Side-chain changes in a minibinder against a Chloroflexota nucleoside 2-deoxyribosyltransferase

The binder covers a surface of Chloroflexota nucleoside 2-deoxyribosyltransferase formed by the C-terminal helix, the tail that follows it, and neighbouring stretches of helix, strand and loop. This surface mixes charged side chains with aromatic and aliphatic ones. All structures and binding outcomes described here are computed predictions, not measurements.

Target sequence: MMHVFIAGLMQGSREDHLIDAQDYRSRITQALQVHVPGVKITDPYGLHPDSINYGLEKVRDTFVSMADLAGEADVLIAYLPQASMGTAIEMWTAFNANKYIIVVTPLKHNWVVRVTADEILPDLDTLLKQIENGRLAQLLDRKRLSPD

Starting design, a 93-residue minibinder: GEGLRQHALGLFDEAIGKITDPRLAELKRNLERLRDAVRANPGIDAAEARHGLKVAVKQQQQKNWKDGEAERIWKNGLLDLADQMFEAFDAMA

Computed backbone of the complex, before any changes:
């Protein structure tokens, strides 16, 4: 069973309680559910839609838990139309756990992206087409290429 | 497909052949394992092979920071080789 973590901007660098639009998460989730049978999906926004109201202890627990799940997933998909420190931490955790990282971003020169990503895609539609064409199912069926 | 896979195998063979220092034997073995895995598994493409290379280089870099002599060997040659390999894989994509 493949486990996919959907990383992306939620609150990011905002100084208010507003959250950026999250429709990319539902579009990615729907494509995965249709085209990757039996996929397990971790979507931090879907798990914690009320996170803007959390107190510090719950924020800390949630942050650590989501970073841990990013390192446990088989594939991390990051949606980065702009930089996000929380997403960078999740990408770094997946990188250190030797997981496959696909980044949807215009920021192809950003060092976090360049260092961690296995695939850099220019937009969400490109990612969705790859999912429809079996890219993630292909990754599920291969042996992991990790040294011991 | 197959043309891209064979090119990736060639990149691994070239890198393996350039690693002659016995202090980097573990890196050489890891690259041999990756090449053999790619050869044995026709479902692995260039991006997946590139992922395996990324992991092997990262793990070797992390180990070398604990051994000053291995670190000097790593920094005096093998980082440039790794950059060349990643550039070649990126050109395949």
């Amino acid at each position: 069973m493949m486990h996919v973590f959907i990383a992306g901007l939620m609150q990011g660098s905002r100084e208010d309680h507003l959250i950026d639009a999250q429709d990319y998460r539902s579009r990615i989730t729907q494509a995965l559910q249709v085209h990757v049978p039996g996929v397990k999906i971790t979507d931090p926004y879907g798990l914690h839609p009320d996170s803007i109201n959390y107190g510090l202890e719950k924020v800390r627990d949630t942050f650590v838990s989501m970073a841990d799940l990013a390192g446990e997933a088989d594939v991390l998909i990051a949606y980065l139309p702009q930089a996000s420190m929380g997403t960078a931490i999740e990408m770094w955790t997946a990188f250190n756990a030797n997981k496959y990282i696909i980044v949807v971003t215009p920021l192809k020169h950003n060092w976090v992206v360049r260092v961690t990503a296995d695939e850099i895609l220019p937009d969400l539609d490109t990612l969705l087409k790859q999912i429809e064409n079996g890219r993630l199912a292909q990754l599920l069926d291969r042996k992991r290429l990790s040294p011991d | 497909g197959e043309g891209l896979r064979q090119h990736a195998l060639g990149l691994f063979d070239e890198a393996i052949g350039k690693i002659t220092d016995p202090r980097l034997a573990e890196l050489k073995r890891n690259l041999e394992r990756l090449r053999d895995a790619v050869r044995a598994n026709p479902g692995i493409d260039a991006a997946e092979a590139r992922h395996g290379l990324k992991v092997a280089v990262k793990q070797q870099q992390q180990k070398n920071w604990k051994d000053g002599e291995a670190e000097r060997i790593w920094k005096n040659g093998l980082l440039d080789l790794a950059d060349q390999m990643f550039e070649a894989f990126d050109a395949m994509a």

Each variant is made from the current lead, the best design so far, and compared with it. Residues named below belong to the target if numbered 95 or higher, and otherwise to the binder.

Predicted binding strength for the H51→N variant, in the binder's third helix, is far lower than for the starting design. H51 rests against target Y100 and D118 and hydrogen bonds to D118, whereas the variant cannot be placed reliably on the target. Asparagine can also form hydrogen bonds, but it probably lacks the reach and ring surface needed here.

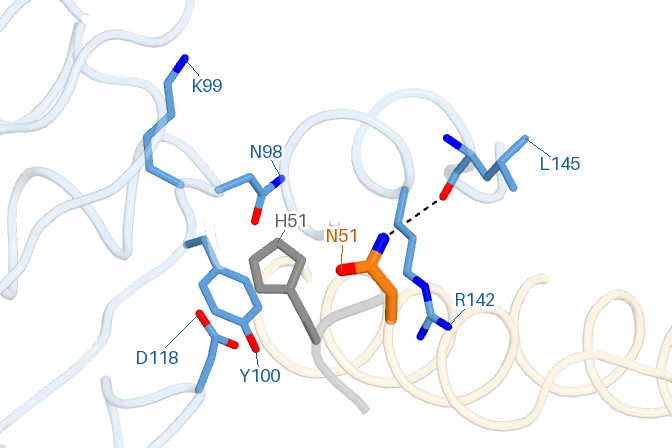
H51→N near target Y100, D118 and R142, with the old side chain in gray, the new one in orange and target residues in blue. Dashes in these pictures mark polar contacts in a single prediction; some don't hold up in repeat predictions, and the text doesn't count them.

With N41→E in a loop and H51→K, the modelled complex seems more loosely bound. N41 has no steady partner, while E41 forms a salt bridge with target R144. K51 keeps the packing against Y100 and D118, pairs with the charge of D118 and hydrogen bonds to the K99 backbone, and binder K54 gains a hydrogen bond to the V115 backbone. These added contacts do not explain the decline, which cannot be assigned to either change alone.

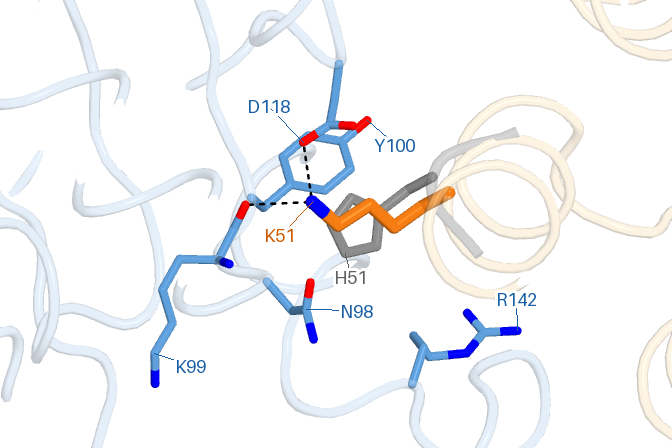
H51→K beside target K99, Y100 and D118.

When K58→E is made in the third helix, affinity for the target is expected to decrease sharply. K58 lies against target F95 and hydrogen bonds to N98 and the N96 backbone, and with glutamate no dependable binding arrangement emerges. A carboxylate cannot donate hydrogen bonds as lysine does, so it is probably a poor partner for the oxygen atoms at this site.

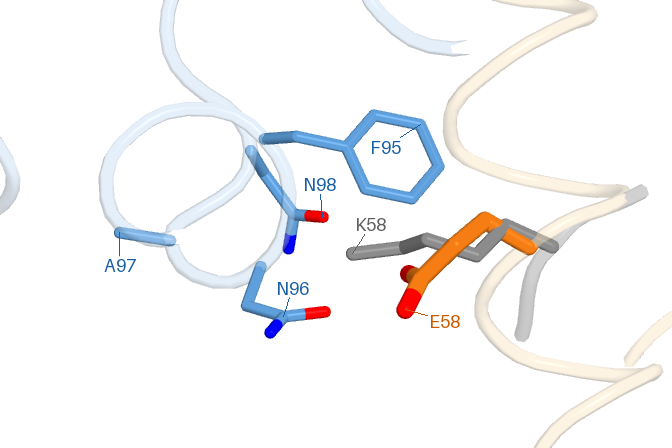
K58→E with target F95, N96 and N98.

Compared with the current lead, the A47→L variant ranks about equally for predicted binding. A47, in the third helix, only grazes target Y100, E119 and R135, while leucine packs against E119. Extra hydrophobic surface beside a charged side chain may offer little, and the starting design remains the lead.

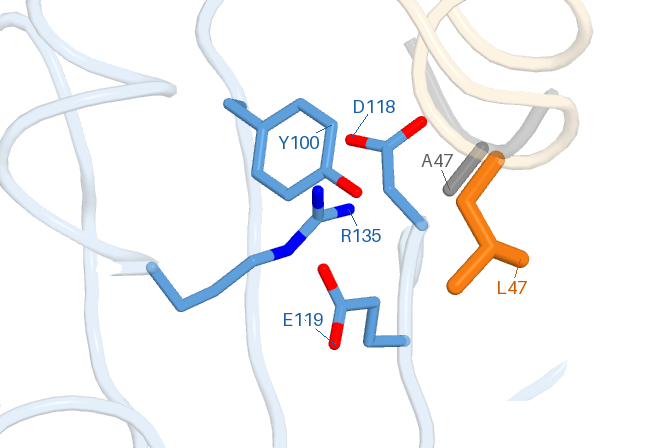
A47→L among target Y100, E119 and R135.

Computed binding strength for the N41→D variant is higher than for the current lead. Neither side chain holds a steady contact with the target from this loop position, so direct contacts do not account for the gain. One possibility is longer-range attraction between the new negative charge and the basic residues of the target's C-terminal helix. D41 is carried forward.

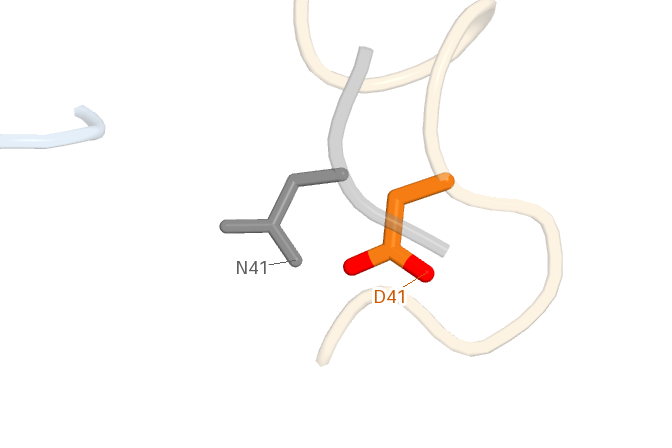
N41→D, with the old binder laid onto the new pose and no target residue close enough to draw.

With R50→L and K54→A, both in the third helix, the complex is predicted to be much more loosely bound. R50 hydrogen bonds to the backbone of target A117, and K54 lies along F95, hydrogen bonds to the T116 backbone and forms a salt bridge with D118. The variant has no well-defined position on the target. Neither new side chain can supply those polar interactions, a likely cause of the loss, although the share of each change is unknown.

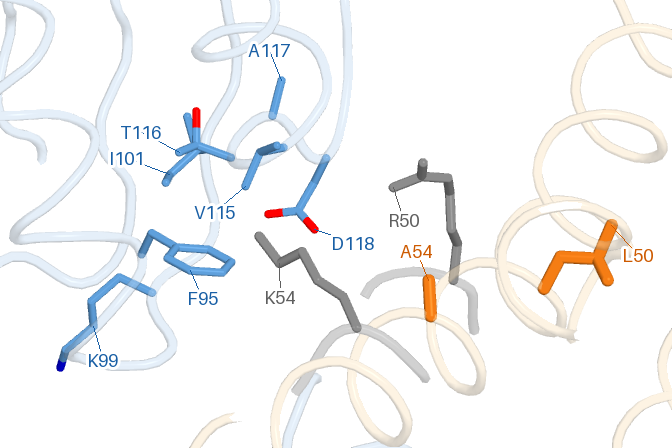
R50→L and K54→A, laid onto the earlier design's pose, near target F95, T116, A117 and D118.

After E48→D in the third helix, affinity is expected to decrease. In the current lead E48 packs against target L139. The shorter aspartate instead touches R142 and L145 and forms a salt bridge with R142, while binder A47 loses contact with E119. The salt bridge apparently does not make up for the packing given up, and the change is not kept.

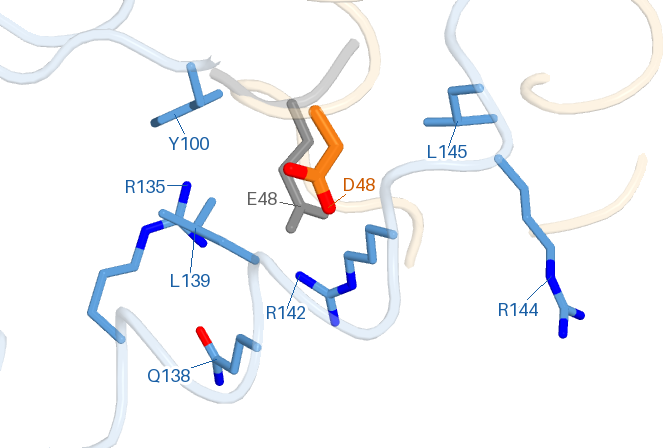
E48→D beside target L139, R142 and L145.

Set against the current lead, the variant with R33→K and E48→L ranks higher for predicted binding. R33, in the second helix, only brushes the target's C-terminal end, whereas K33 hydrogen bonds to the S146 backbone and forms a salt bridge with D148. L48 retains the contact with L139 and extends it to Y100, D141 and R142. Elsewhere, binder D41 now pairs with R144, and H51 reaches R142. Leucine plausibly suits the nonpolar surface around Y100 and L139, and lysine may steady the tail, but their contributions are not separated. Both changes join D41 in the lead.

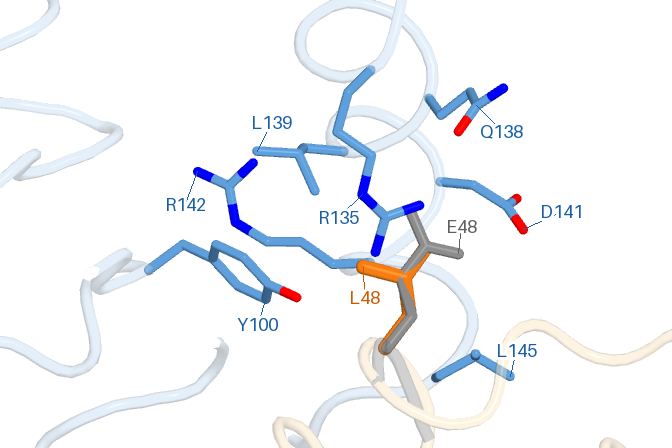
E48→L among target Y100, L139, D141 and R142.

Modelled binding strength for the variant with A49→Q and G52→L, both in the third helix, is far lower than for the current lead. A49 sits just within reach of target L145, and G52 of L145, S146 and P147. Q49 finds no steady partner, while L52 packs against that stretch and H51 gains contact with K99. However, the K33 hydrogen bond to S146, the L34 packing against L145 and the D41 salt bridge with R144 all disappear. The added bulk probably displaces the target's tail from its other partners.

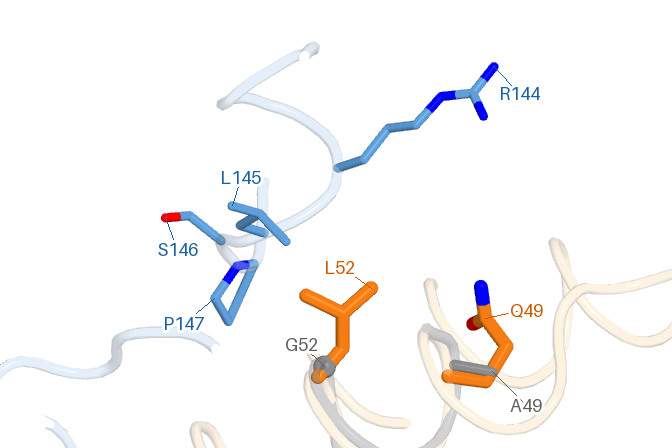
A49→Q and G52→L next to target L145, S146 and P147.

With L34→W in the second helix and V55→I in the third, the computed complex seems more loosely bound. L34 contacts target L145, whereas W34 meets P147, and I55 keeps valine's contact with N98 but not with P147. Binder A37 now touches P147, and D41 and I44 touch R144, but N30 loses P147 and K33 loses its bonds to S146 and D148. The larger side chains appear to shift the tail into a less favorable position.

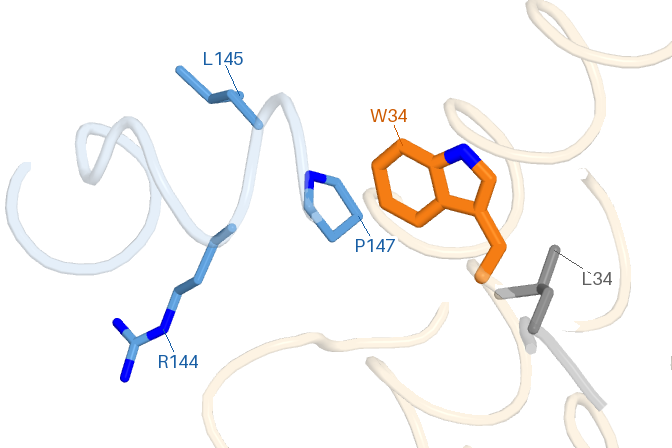
L34→W with target R144, L145 and P147.

When D45→L and A47→V are made together, predicted affinity drops steeply. In the lead, loop residue D45 forms a salt bridge with target R135 and A47 rests against E119, while the variant yields no trustworthy placement. Loss of the charge pair is a plausible cause, since position 47 tolerates leucine in the starting design. Valine branches closer to the backbone, however, and may carry its own cost in a helix.

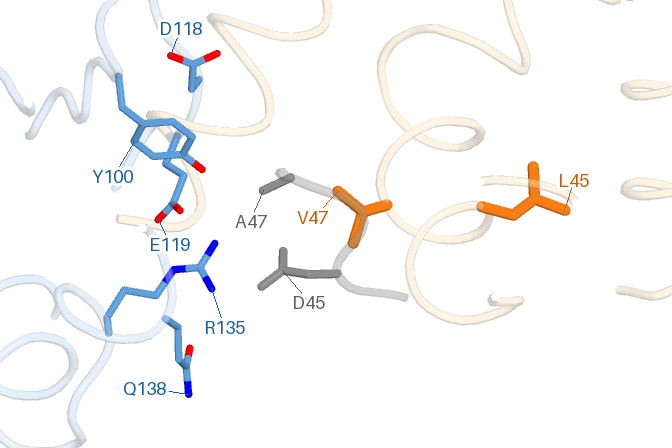
D45→L and A47→V, laid onto the earlier design's pose, near target Y100, E119 and R135.

Relative to the current lead, the variant with D45→E and R50→V ranks far lower for predicted binding. D45 pairs with target R135, and R50 in this lead makes only glancing contact with R114 and A117. How the variant would sit on the target is uncertain. Glutamate preserves the charge, so either side-chain length matters at position 45, or replacing R50 costs more than its light contacts suggest, or both.

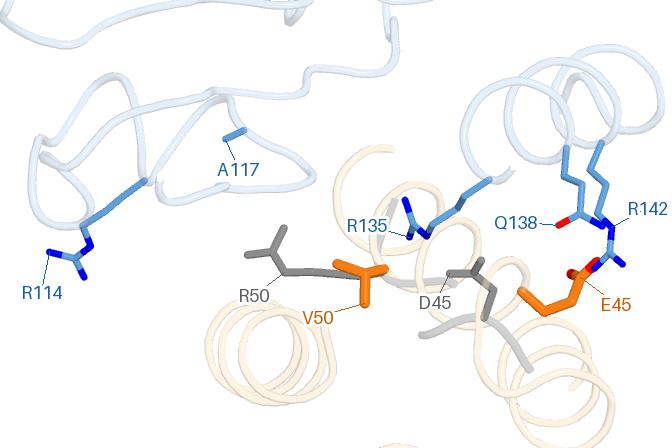
D45→E and R50→V with target R114, A117 and R135.

Binding strength for the variant with K54→Q and Q62→F, both in the third helix, is predicted to be far below that of the current lead. K54 engages target F95, T116 and D118, whereas Q62 scarcely reaches N96, and no reliable complex is obtained once they are replaced. Neutral glutamine cannot form the salt bridge with D118. Together with the earlier variant containing K54→A, this points to a need for lysine, though neither variant isolates it.

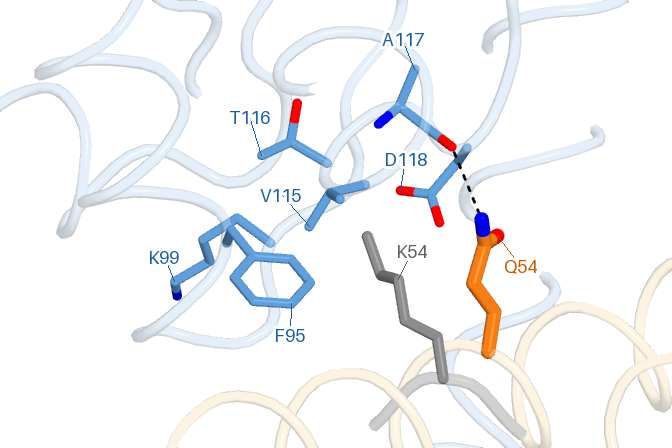
K54→Q beside target F95, T116 and D118.

With L48→I and A49→L, the modelled complex seems much more loosely bound. I48 still meets target L139, D141 and R142 but exchanges Y100 for L145, and L49, like alanine, only skims L145. Binder K33 gains contact with L145 while A47 loses E119. These modest shifts do not fully explain so large a drop, although isoleucine's shape may fit less well beside Y100 and leucine may crowd position 49.

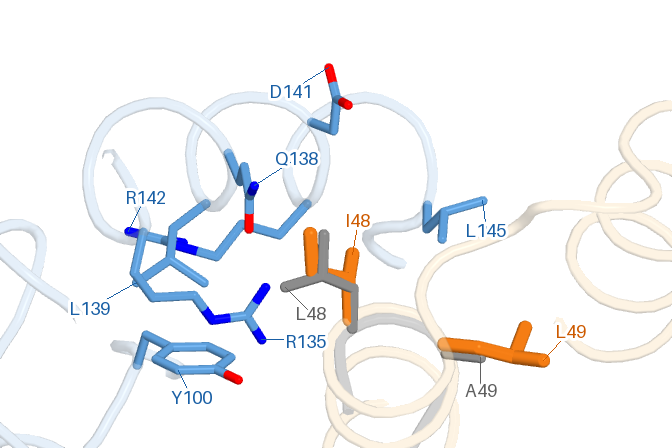
L48→I and A49→L among target Y100, L139, R142 and L145.

Following L48→E and A49→E, affinity is expected to fall substantially. Glutamate, the starting residue at position 48, contacts target L139 and forms a salt bridge with R142 but gives up Y100 and D141. E49 lacks even alanine's light contact with L145. Although H51 gains K99, N30 separates from P147 and K33 loses its bonds to S146 and D148. Reduced nonpolar packing and a looser hold on the tail probably both contribute.

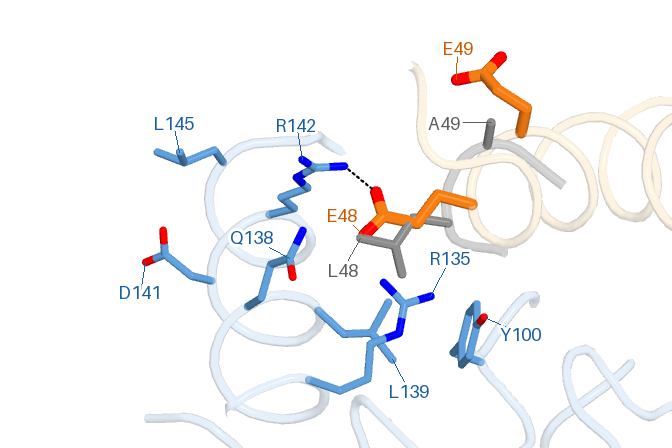
L48→E and A49→E near target Y100, L139, R142 and L145.

Benchmarked against the current lead, the G52→E variant ranks lower for computed binding. Where glycine hardly meets the tail, glutamate packs against target S146 and hydrogen bonds to it, and H51 gains contacts with K99 and the N98 backbone. In exchange, N30 loses P147, K33 loses its hydrogen bond to S146 and L34 loses L145. As in the variant containing L52, a side chain here seems to take up room the tail needs to lie against the second helix.

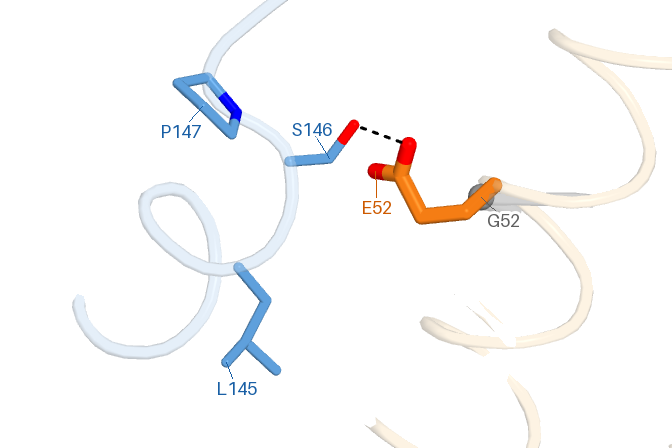
G52→E next to target L145, S146 and P147.

Predicted binding strength for the variant with I44→L and A49→M is lower than for the current lead. Loop position 44 packs against target L145 with either side chain, and methionine at 49 touches L145 as lightly as alanine does. Binder L48 loses its contact with D141, which suggests a small shift in packing but leaves the cause unclear. Neither change is kept.

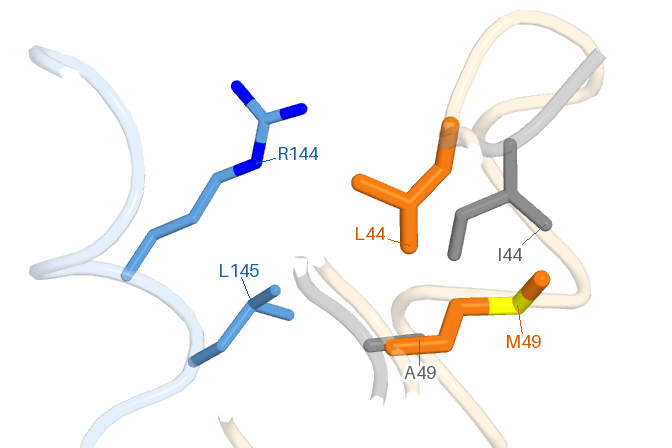
I44→L and A49→M beside target R144 and L145.

The best design overall carries R33→K, N41→D and E48→L. It ranks far above the starting design for predicted binding, and its interface is modelled with confidence.

Final sequence: GEGLRQHALGLFDEAIGKITDPRLAELKRNLEKLRDAVRADPGIDAALARHGLKVAVKQQQQKNWKDGEAERIWKNGLLDLADQMFEAFDAMA

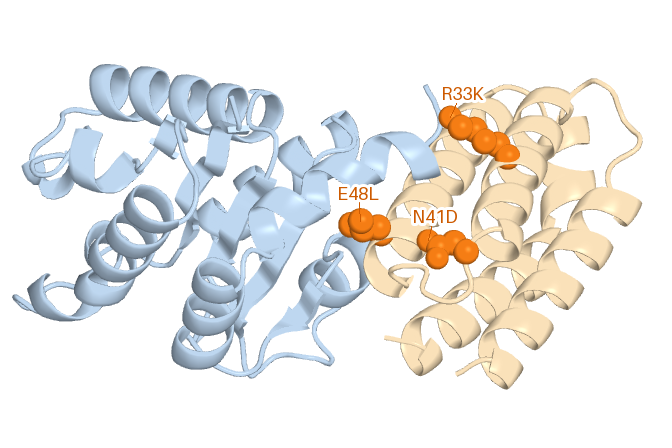
The whole final complex, with the target in pale blue, the binder in pale orange and side chains that differ from the start as orange spheres.

The predictions favor a binder whose third helix combines packing with hydrogen-bond donors: H51 against target Y100 and D118, K54 against F95, T116 and D118, and K58 against F95, N96 and N98. Single changes support H51 and K58, while the evidence for K54 comes from paired changes. At position 48, leucine against Y100 and L139 appears preferable to an acidic residue or isoleucine. In the loop, the favored design has aspartates at 41 and 45, facing target R144 and R135.

The predictions also favor leaving the target's C-terminal end room to settle, with L34 and I44 against L145, K33 bonded to S146 and D148, and N30, V55 and Q59 around P147. Small residues appear to suit positions 49 and 52, since every variant enlarging either ranks lower. On this evidence, the changes to avoid are added bulk around the tail, charge reversal at K58, and replacement of H51, K54, D45 or R50, with the last three tested only in combination. A new contact is not expected to help when it displaces the ones around it.